Student: What surface of the target does this antibody cover?

Tutor: A mostly helical face, with adjoining loops, of an Asp23/Gls24 family envelope stress response protein from Nocardiopsis. Every structure and binding effect here is computed rather than measured.

Student: The target reads: MTGLGHAVARDPGGRTDIPPRVVERVAVQALREVPEAGPARSRVVRAWMSGDNVRLRLRITVRYRRSVTGVADRVRSHVRERVEWATGGRVHHVDIEIAELVR

The starting antibody Fv reads: VH: QVQLQQWGAGLLKPSETLSLTCGVYGESLSSYLWSWVRQPPGKRLEWIGEINRRGRTNYHPSLKSRVTISLDMSKNQFSLNLTSVTAADTAVYFCARTDLLKSPSLDPWGQGTLVTVSS VL: DIQMTQSPSFVSASVGDRVTITCRASQGYYKNLAWYQQKPGKAPKLVIYAVSNLQSGVPSRFSGSGSGTEFTLTISSLQPEDFATYYCQHYYKGFSFGQGTKLEIK

A model of the two together, with the target as the first chain:
Amino acid sequence: MTGLGHAVARDPGGRTDIPPRVVERVAVQALREVPEAGPARSRVVRAWMSGDNVRLRLRITVRYRRSVTGVADRVRSHVRERVEWATGGRVHHVDIEIAELVR
Amino acid sequence: QVQLQQWGAGLLKPSETLSLTCGVYGESLSSYLWSWVRQPPGKRLEWIGEINRRGRTNYHPSLKSRVTISLDMSKNQFSLNLTSVTAADTAVYFCARTDLLKSPSLDPWGQGTLVTVSS
Amino acid sequence: DIQMTQSPSFVSASVGDRVTITCRASQGYYKNLAWYQQKPGKAPKLVIYAVSNLQSGVPSRFSGSGSGTEFTLTISSLQPEDFATYYCQHYYKGFSFGQGTKLEIK
Repeated sequence: MTGLGHAVARDPGGRTDIPPRVVERVAVQALREVPEAGPARSRVVRAWMSGDNVRLRLRITVRYRRSVTGVADRVRSHVRERVEWATGGRVHHVDIEIAELVR
Repeated sequence: QVQLQQWGAGLLKPSETLSLTCGVYGESLSSYLWSWVRQPPGKRLEWIGEINRRGRTNYHPSLKSRVTISLDMSKNQFSLNLTSVTAADTAVYFCARTDLLKSPSLDPWGQGTLVTVSS
Repeated sequence: DIQMTQSPSFVSASVGDRVTITCRASQGYYKNLAWYQQKPGKAPKLVIYAVSNLQSGVPSRFSGSGSGTEFTLTISSLQPEDFATYYCQHYYKGFSFGQGTKLEIK
């Protein structure tokens, strides 16, 4: 399987499952789209799946002298919307950790 | 390589239903999102709507009451129905794929089908 | 809906010229703007995604930049095969396209 890999092609429990690894890649791309935010150097994203429900943890950077809360809220909103769009599921938690302020 | 091939009737009378099908070759429908886009002669591209791997749709508000996009997983095809057509629906209709691992963008596209609605 | 407005609507240029096309969004949200090339009678072809990422198989003379509500596509040295209409596109709860910029070679 191309960009969505081996993990989507077949599953024993249902035809609609999407692997956490693919969800994580979708989330990182959405994070990169948010102005003033960026991915942390490591452990940028973790996804947990239970049926159609998704939980995310993101480690991000915020541009120096920007509102950390404001940027984090935009990241949370955009990533949730993107993951729901891509998977068709529901994202009920997006936990944000601020790893670094960057110039 | 992924290819999209589309087919359906190209000449309609007012009030008929436009029906087009897009066949997907080289990958599974369940791996991506799928869109229909149209282009009236000499005008800009107009997005019609999209369908995800779970069959959930998102339609342009101006067309929502008339449009249906559907998946057929067994044939690896997706389709467009647009009811109650008028001359304003004359356009080249394209199917296209959205790669989930890129920002939302459309690649590849089907070859296009000119649909003409007689006046 | 996000409205996309391109300028100029029309460019006439010579082979070797540098060409810049601008796309303005009615609202500034996210860095997910794409550019497409369309030749007569053909489907559009993706050139740039996520503002500045070059699509596979597209020559390196194409580049994209921008942020907020203003984005540009640049062709650094125009070639005869670059004659086409160019569209920008943004995604926010659906795709929105610019009206197009027709590029003609003198």

Numbering is sequential along each chain; antibody residues are marked heavy or light, and unmarked residues are the target's. What happens with heavy E50Y + light N32K + light K93N?

Tutor: In the parent, meaning the best design so far, heavy E50 hydrogen-bonds to W85, light N32 touches E33, and light K93 lies against E81. Predicted affinity falls sharply. The mutant has no reliable pose, so contacts cannot explain why.

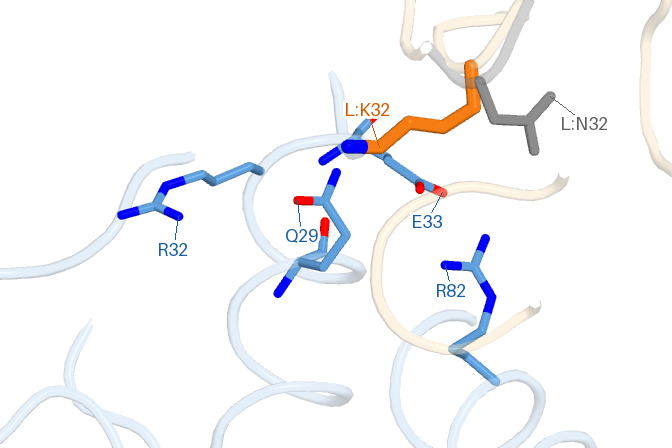
Light N32K is overlaid on the parent's pose near Q29, R32, E33 and R82, with the old side chain gray, the new orange and target residues blue. Each close-up shows one of several predicted models, with close polar atoms joined by dashes; the text counts only contacts that most of the models share.

Student: How about heavy S103R + light Y91M?

Tutor: Heavy S103 hydrogen-bonds to E33, and light Y91 to W85. This mutant is far less likely to bind, by the model. Its placement is also uncertain, so it is only a guess that arginine is too bulky for serine's spot.

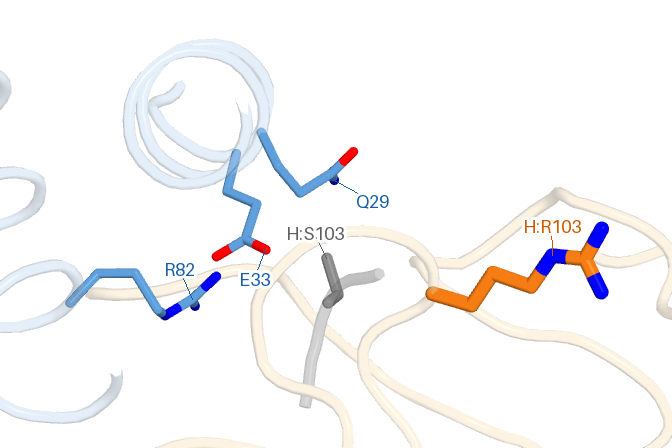
Heavy S103R is overlaid on the parent's pose beside Q29, E33 and R82.

Student: And heavy L33A + heavy P104V + light Y30I?

Tutor: Heavy L33 rests on W85 and A86, heavy P104 on R82 and W85, and light Y30 on V34 and H78. Predicted binding is weaker. The antibody shifts: alanine keeps W85, valine only grazes E33 and R82, and isoleucine moves to P35. Looser packing across these loops is a plausible cause.

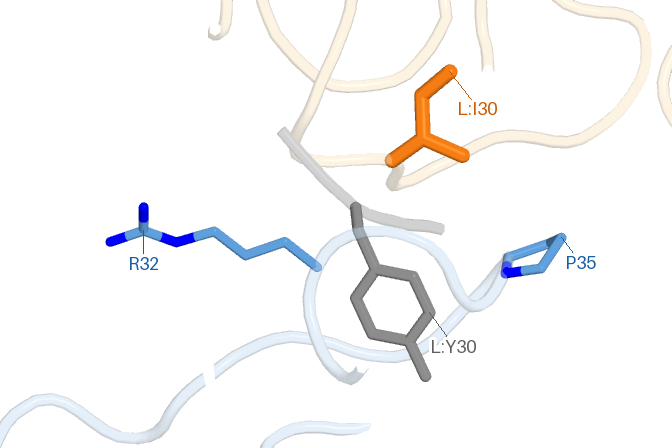
Light Y30I appears with R32 and P35, the parent overlaid on the mutant's pose.

Student: What do heavy Y32N + heavy R56N + light K31E do?

Tutor: Heavy Y32 hydrogen-bonds to T2, heavy R56 has no stable contact, and light K31 bonds backbone to backbone with E33. Predicted affinity is about unchanged. Those bonds go as the pose moves, but heavy N56 meets W85, and heavy L100 reaches V22 and V26. The new packing may offset the losses.

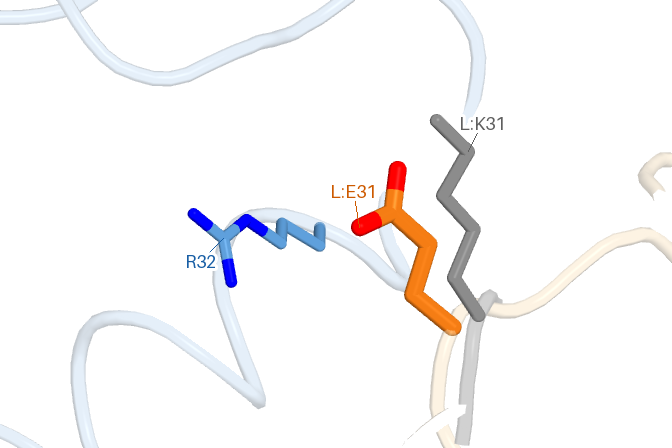
Light K31E appears near R32, the parent overlaid on the mutant's pose.

Student: What about heavy P104E + light Y91W?

Tutor: The proline touches R82 and W85, and the tyrosine bonds to W85. Predicted binding stays much the same. Glutamate forms a salt bridge with R82 but sits near the likewise negative E33, while tryptophan trades W85 for H78 and R82. Gains and penalties may cancel.

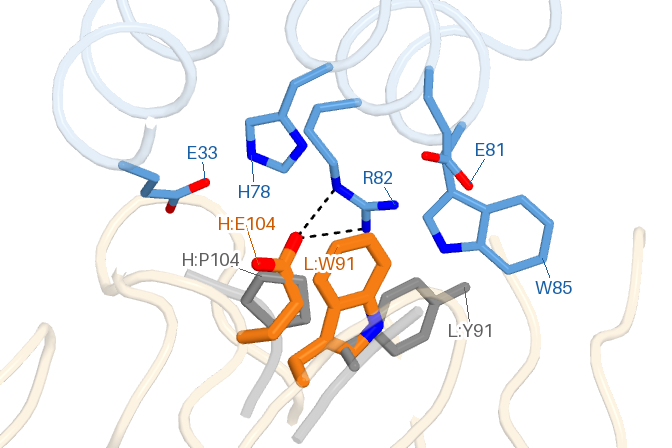
Heavy P104E + light Y91W are shown among E33, H78, E81, R82 and W85.

Student: And heavy L100Y + light Y30V + light V51A?

Tutor: Heavy L100, in CDR-H3, touches L4 and A86; light Y30, in CDR-L1, touches V34 and H78; light V51 has no lasting contact. The swaps are expected to reduce affinity greatly. The new tyrosine reaches I18, W85 and A86, but the antibody moves, light V30 disengages, and light K31 loses its bond to E33. Losing CDR-L1's hold may outweigh the added packing.

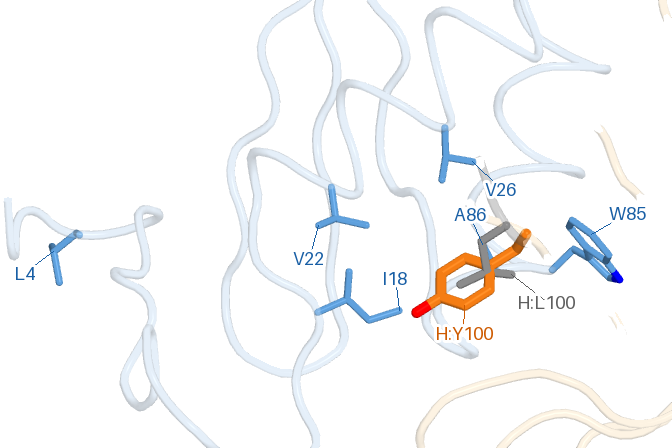
Heavy L100Y is shown with L4, I18, V22, V26, W85 and A86.

Student: How do heavy L33Q + heavy R53I + heavy L100K fare?

Tutor: Both leucines contact A86, while heavy R53 bonds to T16's backbone and leans on I18. Predicted affinity falls. Glutamine bonds to A86's backbone and isoleucine touches T87, but the T16 bond is gone and lysine only skims R82, W85 and A86. A charge probably suits that largely nonpolar spot poorly, though no swap is isolated.

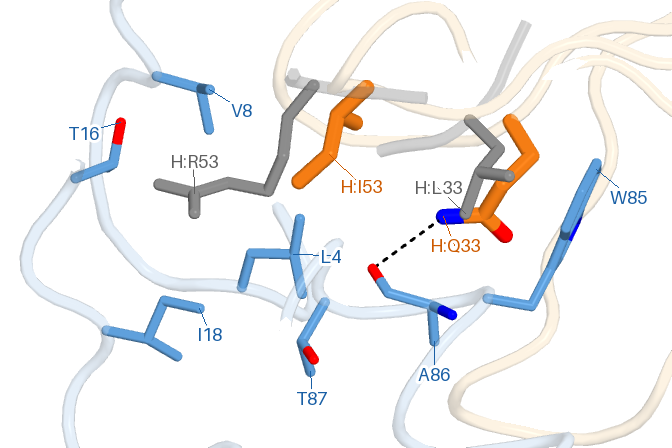
Heavy R53I + heavy L33Q are shown near T16, I18, W85, A86 and T87.

Student: What of heavy S31N + light Y30F + light N32D?

Tutor: Heavy S31 brushes L4, light Y30 covers V34 and H78, and light N32 sits against E33. Predicted binding is much weaker. In a shifted pose, heavy N31 is free, phenylalanine makes only glancing contacts, and aspartate turns to Q29 and R32. Repulsion between aspartate and E33 could help displace the loop.

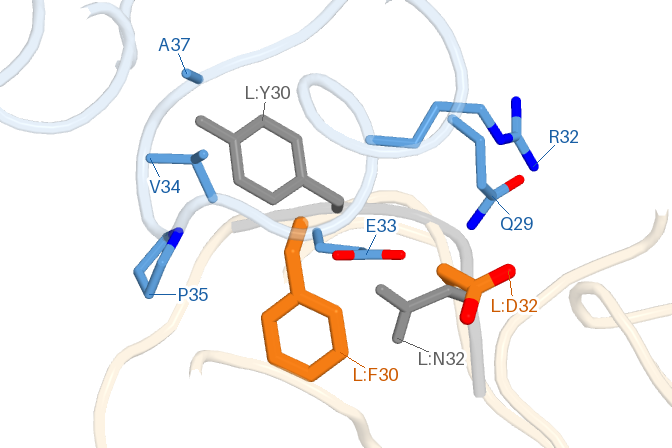
Light Y30F + light N32D appear near Q29, R32, E33 and V34, the parent overlaid on the mutant's pose.

Student: And heavy E27L + heavy L33F + heavy E50T?

Tutor: Heavy E27 has no regular partner; the other two flank W85, with heavy E50 hydrogen-bonding to it. By the model, binding becomes far less likely. Phenylalanine and threonine still touch W85, and heavy L27 stays free. Threonine's failure to keep the hydrogen bond may matter, as may phenylalanine's bulk.

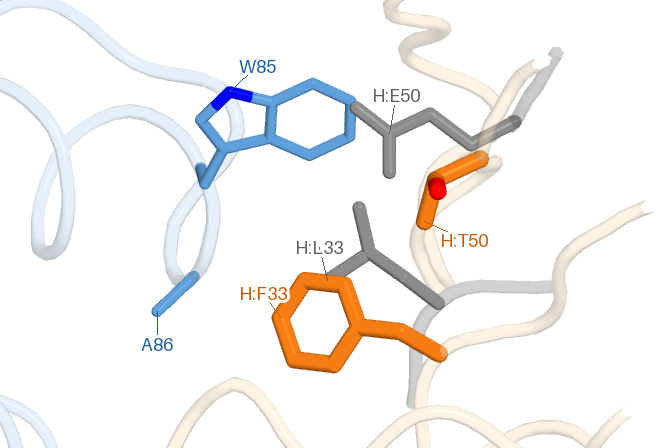
Heavy L33F + heavy E50T are shown beside W85 and A86.

Student: What happens with heavy L33V + heavy N58K?

Tutor: Heavy L33 touches W85 and A86, while heavy N58, in CDR-H2, makes no consistent contact. Predicted affinity rises, and this mutant becomes the parent. Valine keeps W85; lysine lies along W85 and forms a salt bridge with E81. That pairing plausibly helps, though valine may contribute. Light Y91 loses its bond to W85, which therefore looks dispensable.

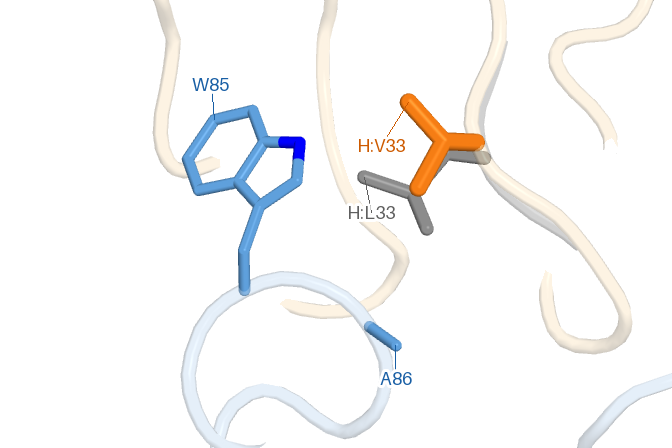
Heavy L33V is shown beside W85 and A86.

Student: How about heavy L100I + heavy K102L + heavy P104Y?

Tutor: In this parent, heavy L100 touches R82 and A86, heavy K102's backbone bonds to Q29, and heavy P104 touches R82. The swaps are expected to enhance affinity, and all are carried forward. Isoleucine fits against V26 and A86, heavy L102 comes free, and tyrosine packs against R82 and W85 while bonding to R82's backbone. Heavy S103 also gains a bond to Q29. CDR-H3 seems to fit the helices more closely.

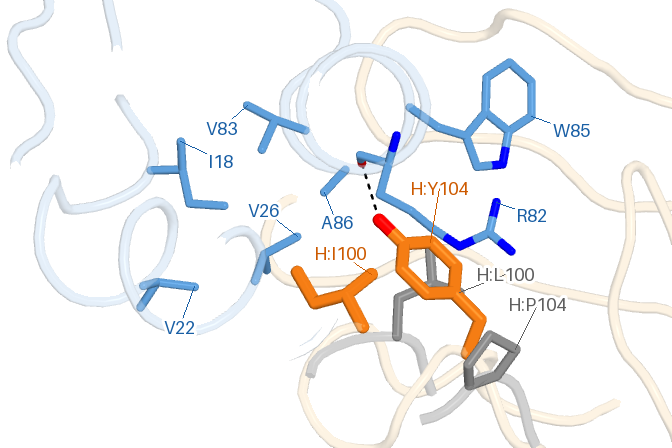
Heavy L100I + heavy P104Y are shown among V26, R82, V83, W85 and A86.

Student: And heavy L101A + heavy S103R + light Y30H?

Tutor: Heavy L101 rests on R25, heavy S103 bonds to Q29 and E33, and light Y30 touches E33, V34 and H78. Predicted affinity falls steeply. Alanine hardly reaches the target, arginine and histidine hold nothing, and the altered pose lacks the E81 salt bridge. Both mutants containing heavy S103R fare badly, suggesting a need for a small residue there, though neither isolates it.

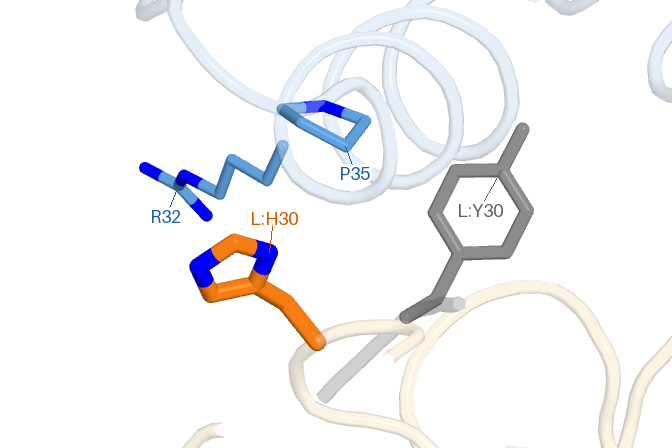
Light Y30H appears with R32 and P35, the parent overlaid on the mutant's pose.

Student: What do heavy Y104Q + light Y30D do?

Tutor: Heavy Y104 engages R82 and W85, and light Y30 spans E33, V34 and H78. Much weaker binding is predicted. Glutamine keeps only the packing against R82, aspartate loses contact, and the antibody slides, breaking hydrogen bonds to E33. Removing both rings and putting an acid near E33 could each be costly.

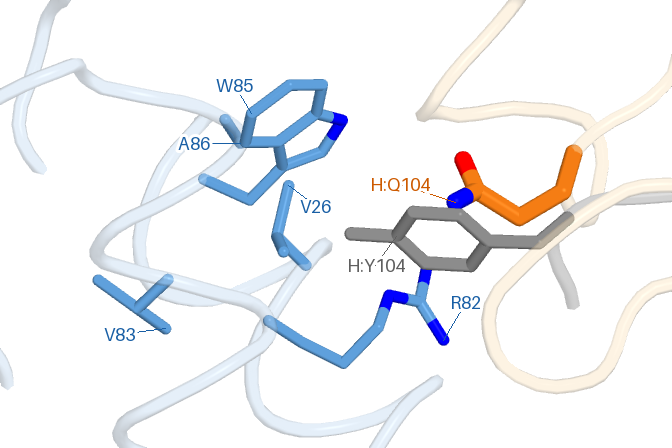
Heavy Y104Q is shown with V26, R82, V83, W85 and A86.

Student: What about heavy Y104P + light Y29I + light N32T?

Tutor: Heavy Y104 bonds to R82's backbone, light Y29 grazes P35, and light N32 touches E33. The model makes this mutant far less likely to bind. Proline still meets R82 and W85, threonine still meets E33, and isoleucine is free. However, the R82 bond disappears and heavy N52 leaves W85 as the pose changes. Heavy Y104 may help hold the antibody in register.

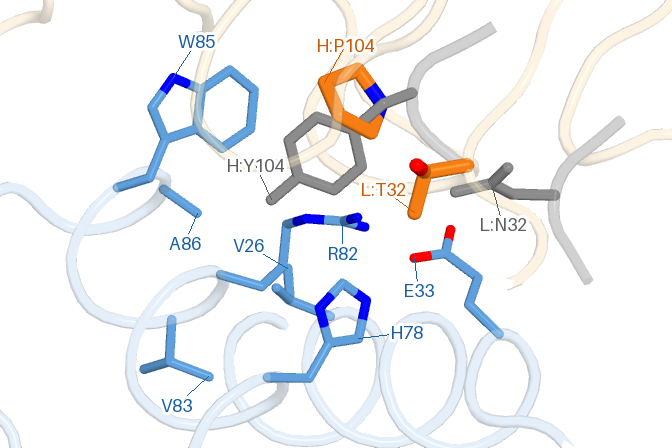
Heavy Y104P + light N32T are shown near E33, H78, R82 and W85.

Student: And heavy Y32H + light Y29I + light Y30L?

Tutor: Heavy Y32 now has no stable partner, light Y29 brushes P35, and light Y30 touches E33, V34 and H78. Predicted binding is stronger, making this the parent. Histidine and isoleucine stay off the target, leucine settles against P35 and H78, and light N32 gains a hydrogen bond to E33. Unlike the other replacements for light Y30, leucine keeps H78, which may explain the difference, although each came with other swaps.

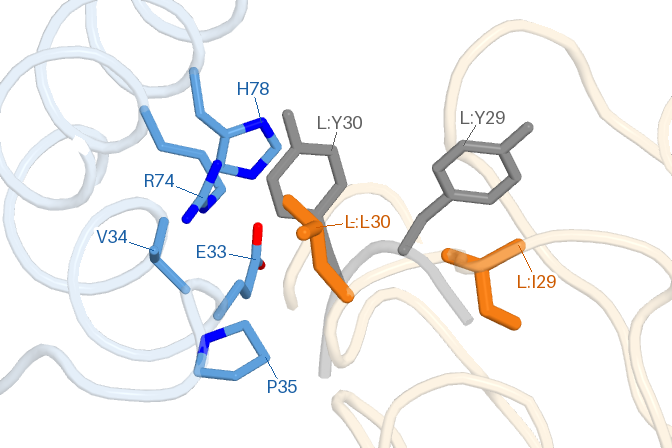
Light Y30L + light Y29I are shown with E33, V34, P35, R74 and H78.

Student: How do heavy R53Q + heavy K58S + light K31N fare?

Tutor: Heavy R53 bonds to the backbones of T16 and T87, heavy K58 pairs with E81, and light K31 bonds to E33's backbone. The swaps are expected to reduce affinity. Those backbone bonds survive and serine touches W85, but the E81 salt bridge, the packing against T87 and light N32's bond to E33 are lost. The salt bridge is a likely contributor.

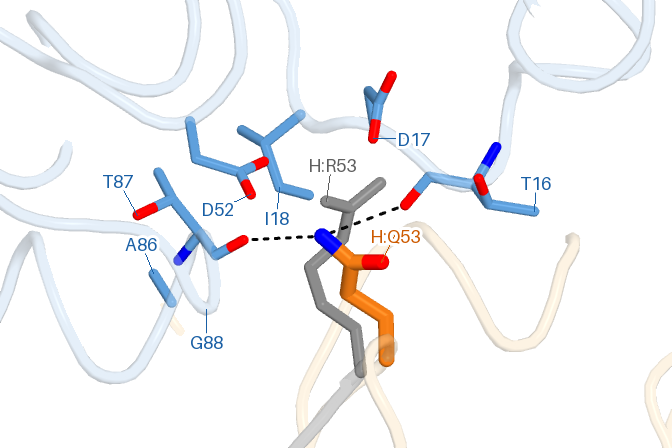
Heavy R53Q is shown near T16, D17, I18, D52 and T87.

Student: Which design comes out best overall?

Tutor: The one carrying heavy Y32H + L33V + N58K + L100I + K102L + P104Y and light Y29I + Y30L. Its predicted binding is far stronger than the starting design's, and its interface is modelled with confidence.

Its sequence is: VH: QVQLQQWGAGLLKPSETLSLTCGVYGESLSSHVWSWVRQPPGKRLEWIGEINRRGRTKYHPSLKSRVTISLDMSKNQFSLNLTSVTAADTAVYFCARTDILLSYSLDPWGQGTLVTVSS VL: DIQMTQSPSFVSASVGDRVTITCRASQGILKNLAWYQQKPGKAPKLVIYAVSNLQSGVPSRFSGSGSGTEFTLTISSLQPEDFATYYCQHYYKGFSFGQGTKLEIK

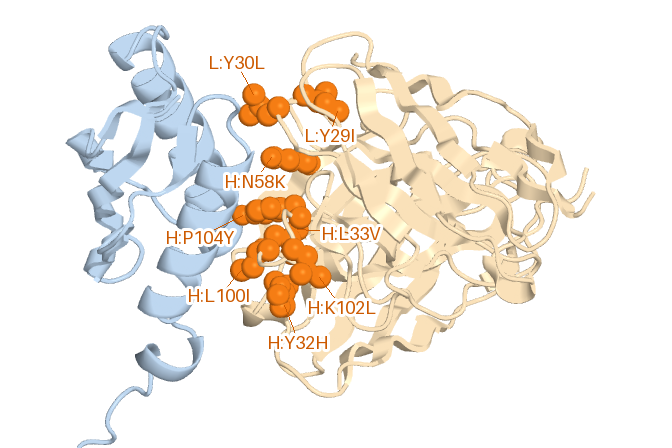
The whole final complex shows the target in pale blue and the antibody in pale orange, with side chains that differ from the start as orange spheres.

Student: So what does this target want from a binder?

Tutor: The predictions favor surrounding W85 with a compact hydrophobic residue at heavy 33, a hydrogen-bonding glutamate at heavy 50, a lysine at heavy 58 that also reaches E81, and a tyrosine at heavy 104 that bonds to R82's backbone. Nearby, they favor an aliphatic side chain at heavy 100 against V26 and A86, with heavy R53 holding the backbone at T16 and T87 and heavy R54 pairing with D52.

Around E33, they favor small, neutral hydrogen-bonding residues, serine at heavy 103 and asparagine at light 32, with leucine at light 30 spanning P35 and H78. They disfavor arginine at heavy 103, lysine at heavy 100, acids at light 30 or 32, and replacing heavy E50 or heavy Y104. Because the swaps always come in groups, each preference remains an inference.